Substitutions in a minibinder against pseudouridylate synthase

Target: pseudouridylate synthase from Bacteroidota (the sequence may be one domain of it): MSMDFERLDIKRLIPQQEPFVMVGILHFCDEATTRTSFTIEGDNIFVDNGVFMQAGILENVAQTCAVRQGFLTINQPVRLGFIGAINDFCFSGYLPQVGDTIHTEIDVTAEIGNIIMMEAKVECRQNAIAWGKMKVALME
Starting binder, 71 residues: MKKLEKPQVPIYFPSSSEPEEIVDIVEELLDTVENYLKRELGEEGFEELMKTKNGKLFLLARKLVKERKEQ

Predicted starting complex, target first:
Amino acid sequence: MSMDFERLDIKRLIPQQEPFVMVGILHFCDEATTRTSFTIEGDNIFVDNGVFMQAGILENVAQTCAVRQGFLTINQPVRLGFIGAINDFCFSGYLPQVGDTIHTEIDVTAEIGNIIMMEAKVECRQNAIAWGKMKVALME
Amino acid sequence: MKKLEKPQVPIYFPSSSEPEEIVDIVEELLDTVENYLKRELGEEGFEELMKTKNGKLFLLARKLVKERKEQ
């Protein structure tokens, strides 16, 4: 039986609450790979002059990792997470417009204690707009 | 349904090796969050939030970004 990820309330999987939620729909999740999408609304705190700032894109990636953790531990309390390192992360320079939907995939490369190492790619209008490596730490 | 009283804030700690461009993006993120919280909670409400575990981590992240930019 295939999983219907899109029926899950993604906000129950992460510690953030509005207006700090930067993920919208979970499309796929297993131990290695998580895919989300997020539609940019005009009242989003990271929207400036009609476009979604790079700070918002960065948060979307971090929250996609948090979604993975929340899904894999769905019967446990949600844990707070934070970005610990961003070493090889790049932005194309394109900023999504209000109304755009961004699509994010993370692939976990290592998990050491409370630190998750991942590779990430964010697409908008079928073009990569951010990509690279990130480490997220989960708190107790 | 519980009311939202104290929103969970994102917390970011730049590493010592991050490129200047990334540190600037992290600063922009922290600025955006702080400005929103001060507007919604007022200065006194913000100060109370910063006494929590999450708030103390937020302030540490701000300090680390400032130190990186002053080098």

The structures and the changes in binding described here were all computed with a structure prediction model; nothing was measured in the lab.

1. The first design carried a single substitution, N54F, on helix 4 of the binder. It is predicted to bind worse than the starting design, which stayed the baseline. N54 had packed against the target's L80. F54 found no lasting contact with the target, and the whole binder settled in a shifted position, although the binder's E28 picked up A55. The larger aromatic ring probably did not fit where the small polar side chain had been.

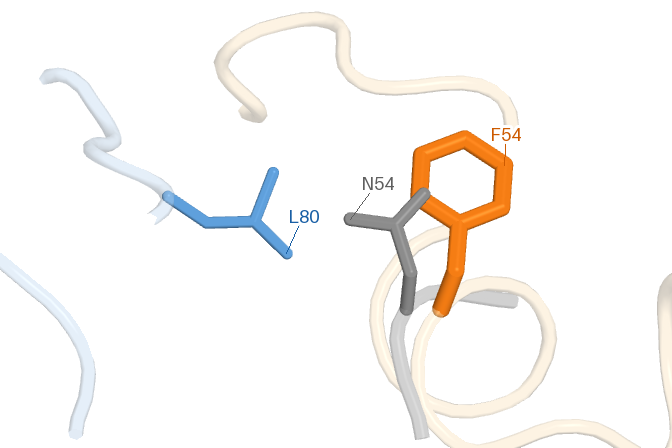
Close-up of N54F beside the target's L80, with the old side chain in gray, the new one in orange and target residues in blue. The close-ups each come from a single predicted structure, whose polar contacts are dashed; a bond that most other predictions lack is treated as absent in the text.

2. S17R and I25K were made together, the first in a loop and the second on helix 2. Predicted affinity falls a long way, so the baseline was unchanged. S17 had hydrogen-bonded to the target's N87, while I25 had packed on Q54, A55 and F91. With both substitutions the model could no longer place the binder with confidence, so there are no new contacts to compare. A charged lysine is a poor match for the largely nonpolar surroundings of I25, but the two changes were not tested apart.

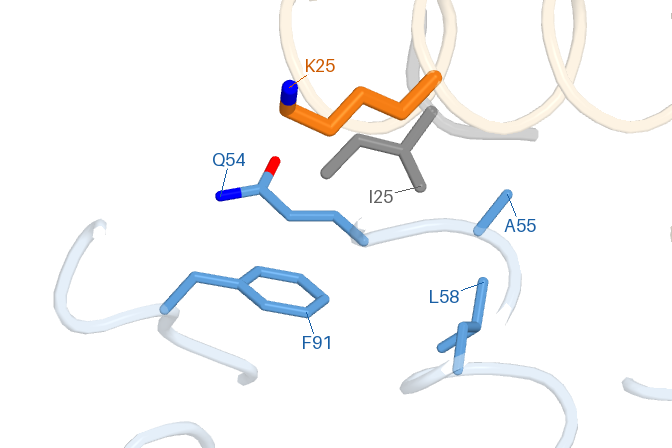
Close-up of I25K, laid onto the earlier design's pose, with the target's Q54, A55, L58 and F91.

3. The next design combined K6Y, near the start of the binder, with Y36D on helix 2. It comes out behind in the prediction, and the baseline stood. K6 had made only a faint contact with the target's Q17, and Y6 made no lasting one. Y36 had packed on P19, F20 and I45; D36 kept only I45. Losing a large aromatic side chain for a small charged one beside these nonpolar residues is a plausible cause, though K6Y may have contributed.

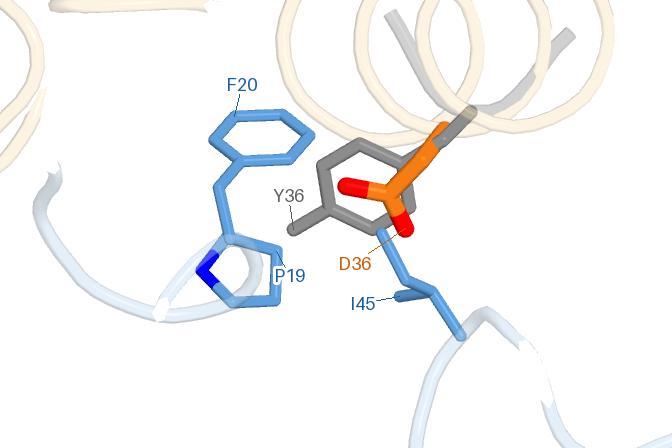
Close-up of Y36D with the target's P19, F20 and I45.

4. L29Y, on helix 2, was tested alone. Its predicted binding is about level with the baseline, which was kept. L29 had packed on the target's F46 and A55. Y29 stayed against F46 but exchanged A55 for E59. Elsewhere, the binder's Q8 gained F20 and E28 gained both packing and a side-chain hydrogen bond to the backbone of A55, while L57 lost M139. These gains and losses may roughly cancel.

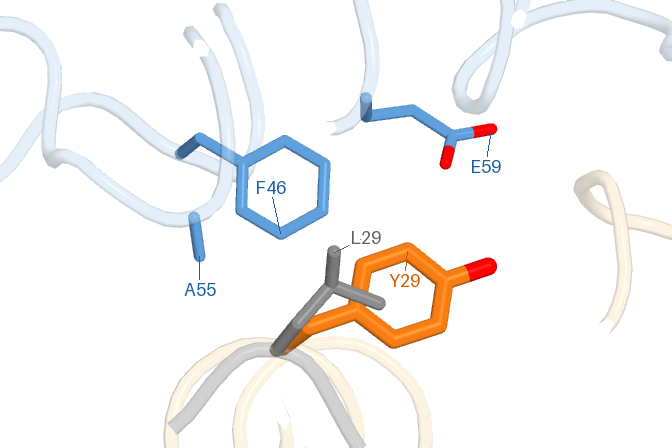
Close-up of L29Y with the target's F46, A55 and E59.

5. E18Q changed a loop residue just ahead of helix 2. The score barely separates it from the baseline, which was retained. The E18 side chain had packed on A85 and I86 and hydrogen-bonded to the backbone of I86. Q18 kept only faint contact with those two target residues, while the binder's E28 gained packing on A55. The contacts at position 18 clearly thinned, so they do not by themselves explain the even result.

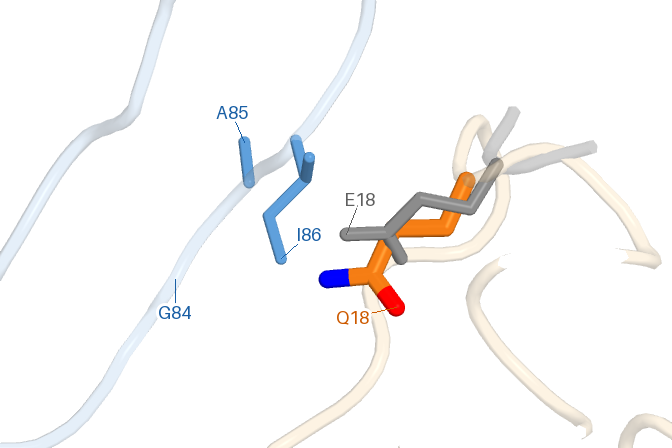
Close-up of E18Q with the target's G84, A85 and I86.

6. L29F and T32L were introduced together, one turn apart on helix 2. The pair is expected to be a much weaker binder, and the baseline did not change. L29 had packed on the target's F46 and A55, and T32 on I45 and F46. The double variant gave no trustworthy placement, so its contacts cannot be read. Both new side chains are bulkier than the old ones, and crowding is one possibility, but neither substitution can be blamed separately.

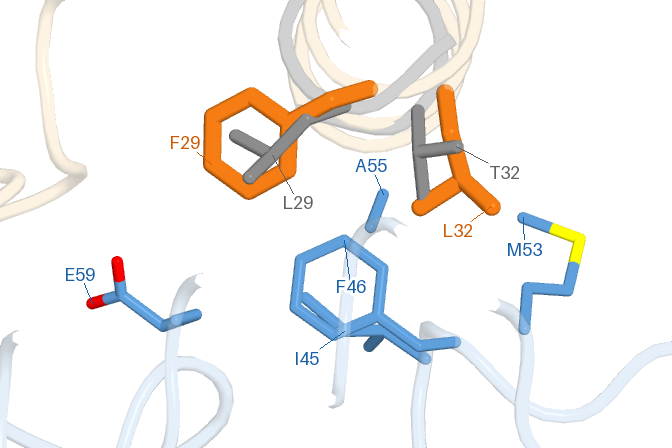
Close-up of L29F and T32L with the target's I45, F46, M53, A55 and E59.

7. K53A shortened a side chain on helix 4. Predicted affinity stays essentially where it was, and the baseline was kept. K53 had touched the target's M139 only lightly, and A53 made no lasting contact. The binder's E28 gained packing on A55. With so little contact at position 53 to begin with, a small effect from removing the long charged side chain is unsurprising.

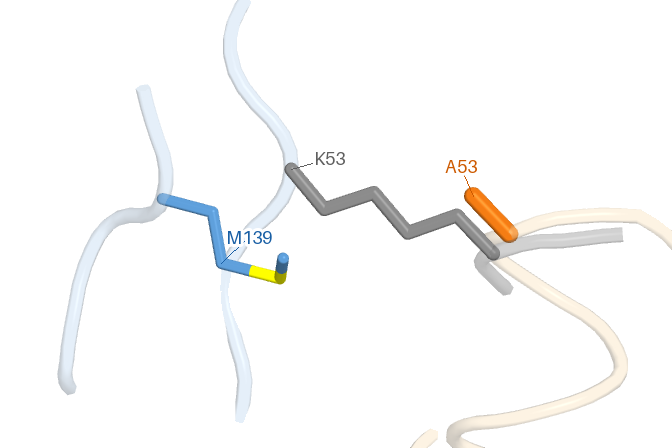
Close-up of K53A beside the target's M139.

8. P19I, in the loop before helix 2, was paired with L57I on helix 4. The design is far inferior by the score, leaving the baseline in place. P19 had only brushed the target's I86, whereas L57 had packed on M139. The model lost confidence in where the binder sits. Leucine to isoleucine is a modest change in shape with no change in polarity, so chemistry alone does not explain the size of the drop, and the pair does not show which member caused it.

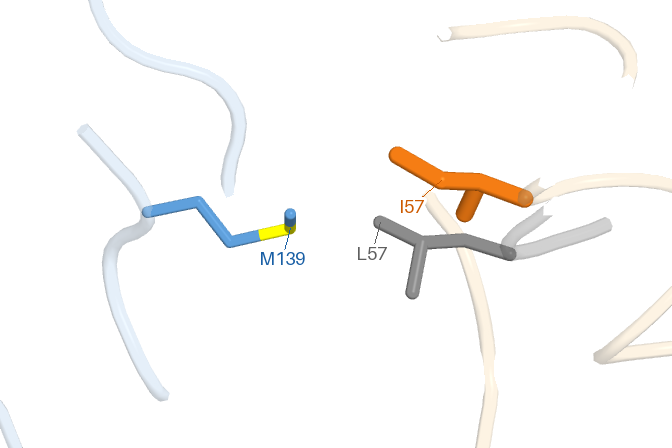
Close-up of L57I beside the target's M139.

9. T32E on helix 2 was combined with L57F on helix 4. This design is predicted to bind much worse, and the baseline carried on unchanged. T32 had packed on the target's I45 and F46, and L57 on M139. Again the computed complex was too uncertain to yield contacts. A negative charge facing I45 and F46 is a likely problem, but the larger ring at position 57 could also have mattered.

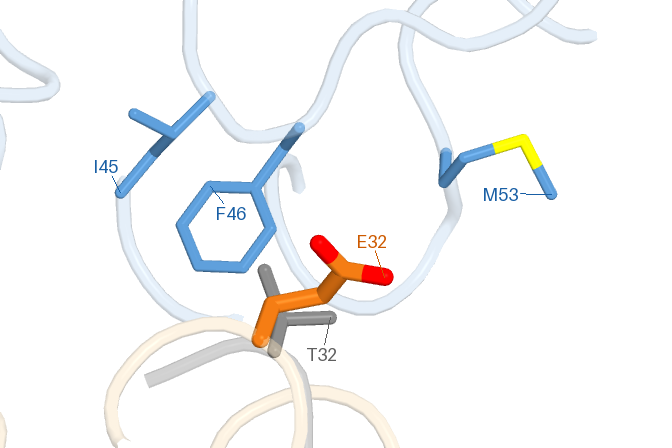
Close-up of T32E with the target's I45, F46 and M53.

10. P7Q replaced a loop proline near the start of the binder. It is expected to be a stronger binder than the starting design and became the new baseline. P7 had packed on the target's F20. Q7 kept that contact, added packing on Q17, and used its side chain to hydrogen-bond to the backbone of Q17 and E18. The binder's Q8 also gained L80, and E28 gained A55. The polar amide, which proline's side chain lacks, probably accounts for much of the gain.

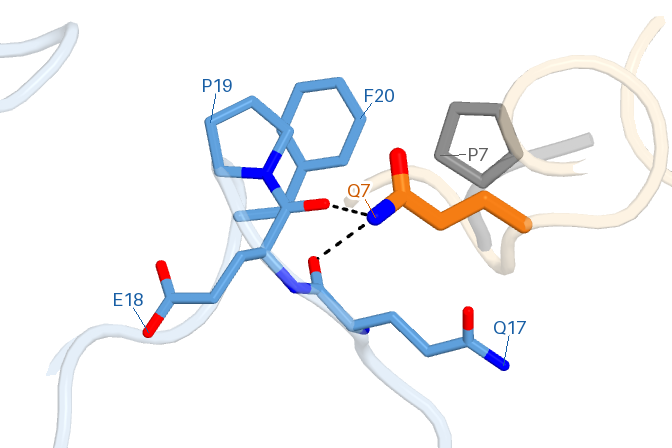
Close-up of P7Q with the target's Q17, E18, P19 and F20.

11. Q8L and F13N were added to the P7Q baseline, in the loop and in strand 1. The design is inferior by the score, so P7Q remained the baseline. Q8 had packed on the target's P15 and L80; L8 held no lasting contact. F13 had packed on F82; N13 only grazed I83, G84 and A85. The binder's V9 and P10 also lost F20, and P10 lost E59. Replacing an aromatic side chain with a small polar one may have weakened the strand's packing, but the effect of Q8L is not separated.

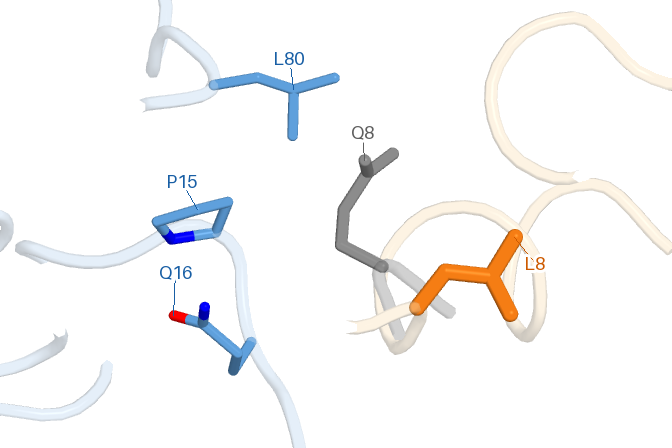
Close-up of Q8L with the target's P15, Q16 and L80.

12. Q8M came together with I25A on helix 2. Predicted affinity falls, and the baseline was unchanged. Q8 had packed on the target's P15 and L80, while M8 made only slight contact with Q16. A25 kept Q54 and F91 but lost A55. The binder's E21 gained a hydrogen bond to Q54 and packing on F91, yet P10 lost F20 and Y36 lost I45. Alanine's smaller nonpolar surface may be part of the reason, with Q8M a possible partner.

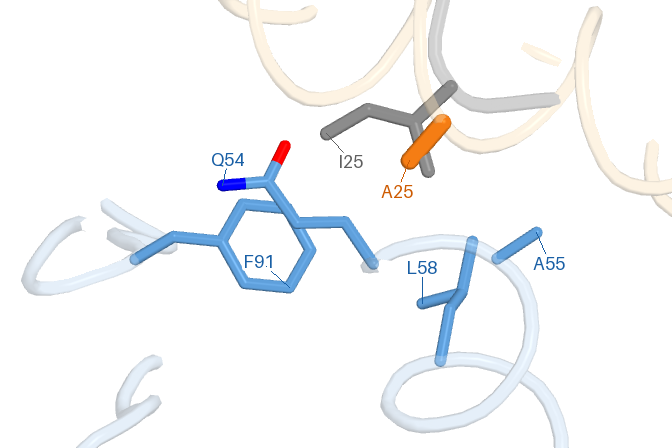
Close-up of I25A with the target's Q54, A55, L58 and F91.

13. Q7R and F13I were tried as a pair. The result comes out behind in the prediction, and the baseline held. Q7 had packed on the target's Q17 and F20 and hydrogen-bonded to the backbone of Q17 and E18; R7 packed on V78 instead, in a shifted complex. I13 lost F82 and only skimmed I83, G84 and A85. V9 and P10 again lost F20, and P10 lost E59. Isoleucine is nonpolar but lacks phenylalanine's ring, which may matter here, though Q7R clouds the comparison.

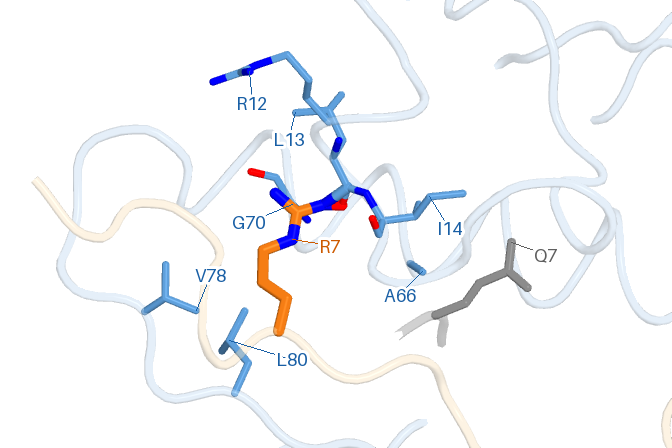
Close-up of Q7R, with the old binder laid onto the new pose and the target's R12, L13, I14, A66, G70, V78 and L80.

14. I25F tested position 25 by itself. It is predicted to bind far worse, so the baseline was kept. I25 had packed on the target's Q54, A55 and F91. With F25, no reliable arrangement of the complex emerged. Since phenylalanine is also nonpolar, size or shape is a more likely cause than polarity.

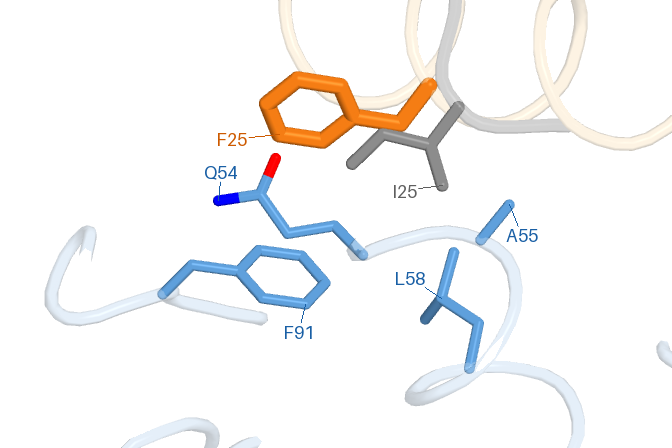
Close-up of I25F with the target's Q54, A55, L58 and F91.

15. Y12H in strand 1 was joined with Y36I on helix 2. The design is expected to be a stronger binder, and both substitutions entered the new baseline. Y12 had packed on the target's E59, A62 and I83 and hydrogen-bonded to E59. H12 kept the hydrogen bond and I83, and packed on L58. I36 held F20 and I45 but gave up P19. The binder's Q8 gained G81 and K53 gained M139. Isoleucine's nonpolar side chain suits F20 and I45, but the gain cannot be divided between the two changes.

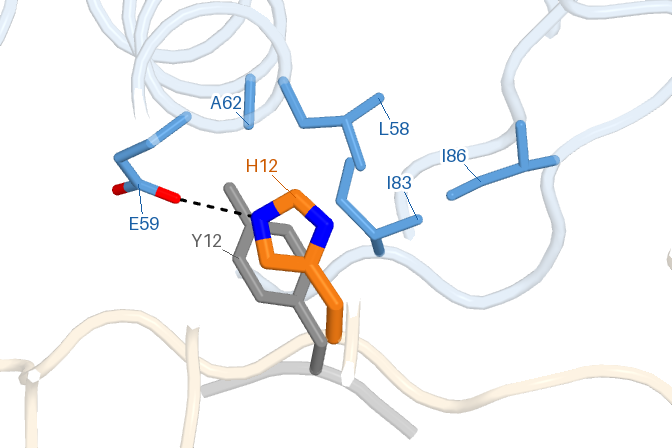
Close-up of Y12H with the target's L58, E59, A62, I83 and I86.

16. H12A changed the same strand position again. It is superior by the score and became the baseline. H12 had packed on the target's L58 and I83 and hydrogen-bonded to E59; A12 kept only I83. The binder's E18 side chain moved its hydrogen bond from the backbone of I86 to that of N87. Fewer contacts at position 12 do not explain a better prediction, although a small nonpolar residue may simply sit more easily there.

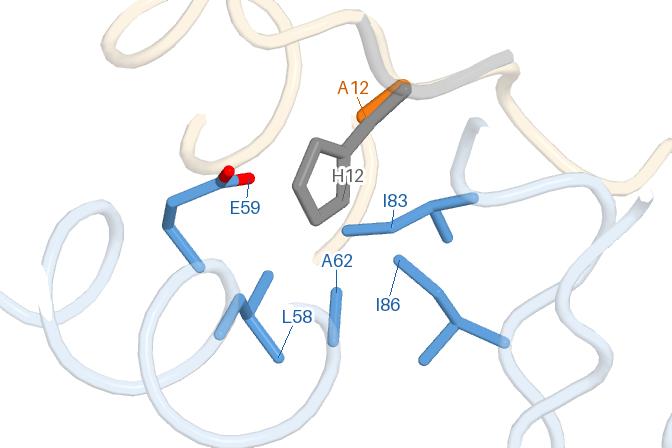
Close-up of H12A with the target's L58, E59, A62, I83 and I86.

17. I11L in strand 1 was combined with E18K in the loop. Predicted affinity drops sharply, and the baseline stayed put. L11 kept everything I11 had: packing on the target's F82 and a backbone-to-backbone hydrogen bond with I83. E18 had packed on I86 and N87, with its side chain hydrogen-bonded to the backbone of N87 and D88; K18 held none of this. The lost contacts make the reversal of charge at position 18 the likelier cause, but it was not tested alone.

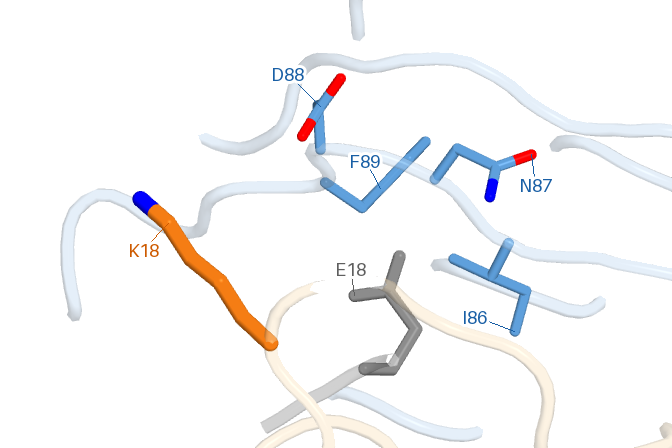
Close-up of E18K with the target's I86, N87, D88 and F89.

18. I36V trimmed the helix 2 side chain slightly. The prediction puts it level with the baseline, which was not replaced. I36 had packed on the target's F20 and I45, and V36 did the same. Both are branched, nonpolar side chains of similar size, which fits the lack of change.

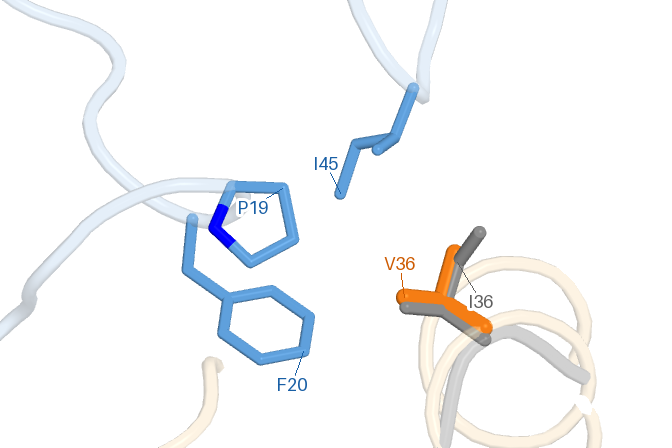
Close-up of I36V with the target's P19, F20 and I45.

19. V9L enlarged a loop residue. Its predicted binding is much the same as the baseline's, so V9 was kept. V9 had packed on the target's F20, but L9 made only light contact with it. The binder's E18 side chain shifted a hydrogen bond from the backbone of N87 to that of I86. Both residues are nonpolar, so a small effect is reasonable.

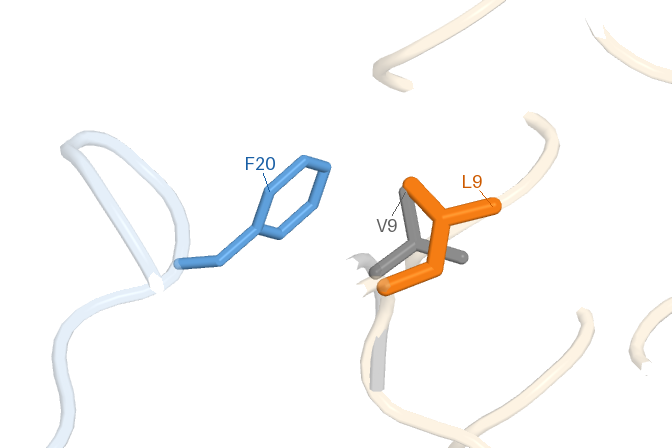
Close-up of V9L beside the target's F20.

The overall best is therefore the design from paragraph 16, which carries P7Q, Y12A and Y36I relative to the start. It is predicted to bind far better than the starting design, and its computed interface is a confident one.

Final binder: MKKLEKQQVPIAFPSSSEPEEIVDIVEELLDTVENILKRELGEEGFEELMKTKNGKLFLLARKLVKERKEQ

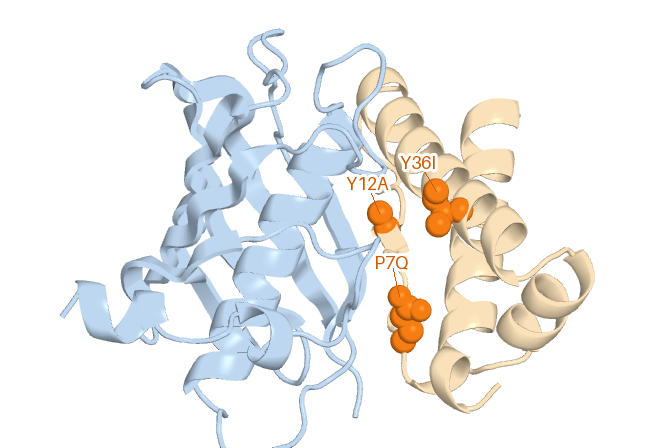
The whole final complex, with the target in pale blue, the binder in pale orange and the side chains that differ from the start as orange spheres.

What the predictions favor against this target is a mostly nonpolar helix 2, a strand 1 that packs on F82 and pairs with I83, and a few well-placed polar side chains in the loops. On helix 2, position 25 wants isoleucine: phenylalanine alone was far worse, while lysine and alanine did badly in pairs. Position 36 accepts isoleucine or valine against F20 and I45, and aspartate looks unsuitable. Position 29 tolerates tyrosine as well as leucine. T32 is best left alone, though leucine and glutamate were tried there only alongside other changes.

In strand 1, keep phenylalanine at 13, since asparagine and isoleucine both lost its packing on F82, again in paired designs. At position 12, alanine is favored over histidine, even with fewer contacts. In the loops, glutamine at 7 is favored over proline and can reach the backbone of Q17. Q8 also seems worth keeping, as leucine and methionine lost most of its contacts in weaker pairs. At 18, glutamate or glutamine is acceptable, while lysine is a risk. Position 9 takes valine or leucine.

On helix 4, avoid phenylalanine at 54 and be cautious about changing L57, whose variants were never isolated. K53 matters little by this measure. Above all, more contacts did not always mean a better prediction, and substitutions tested in pairs deserve separate tests before either one is blamed or credited.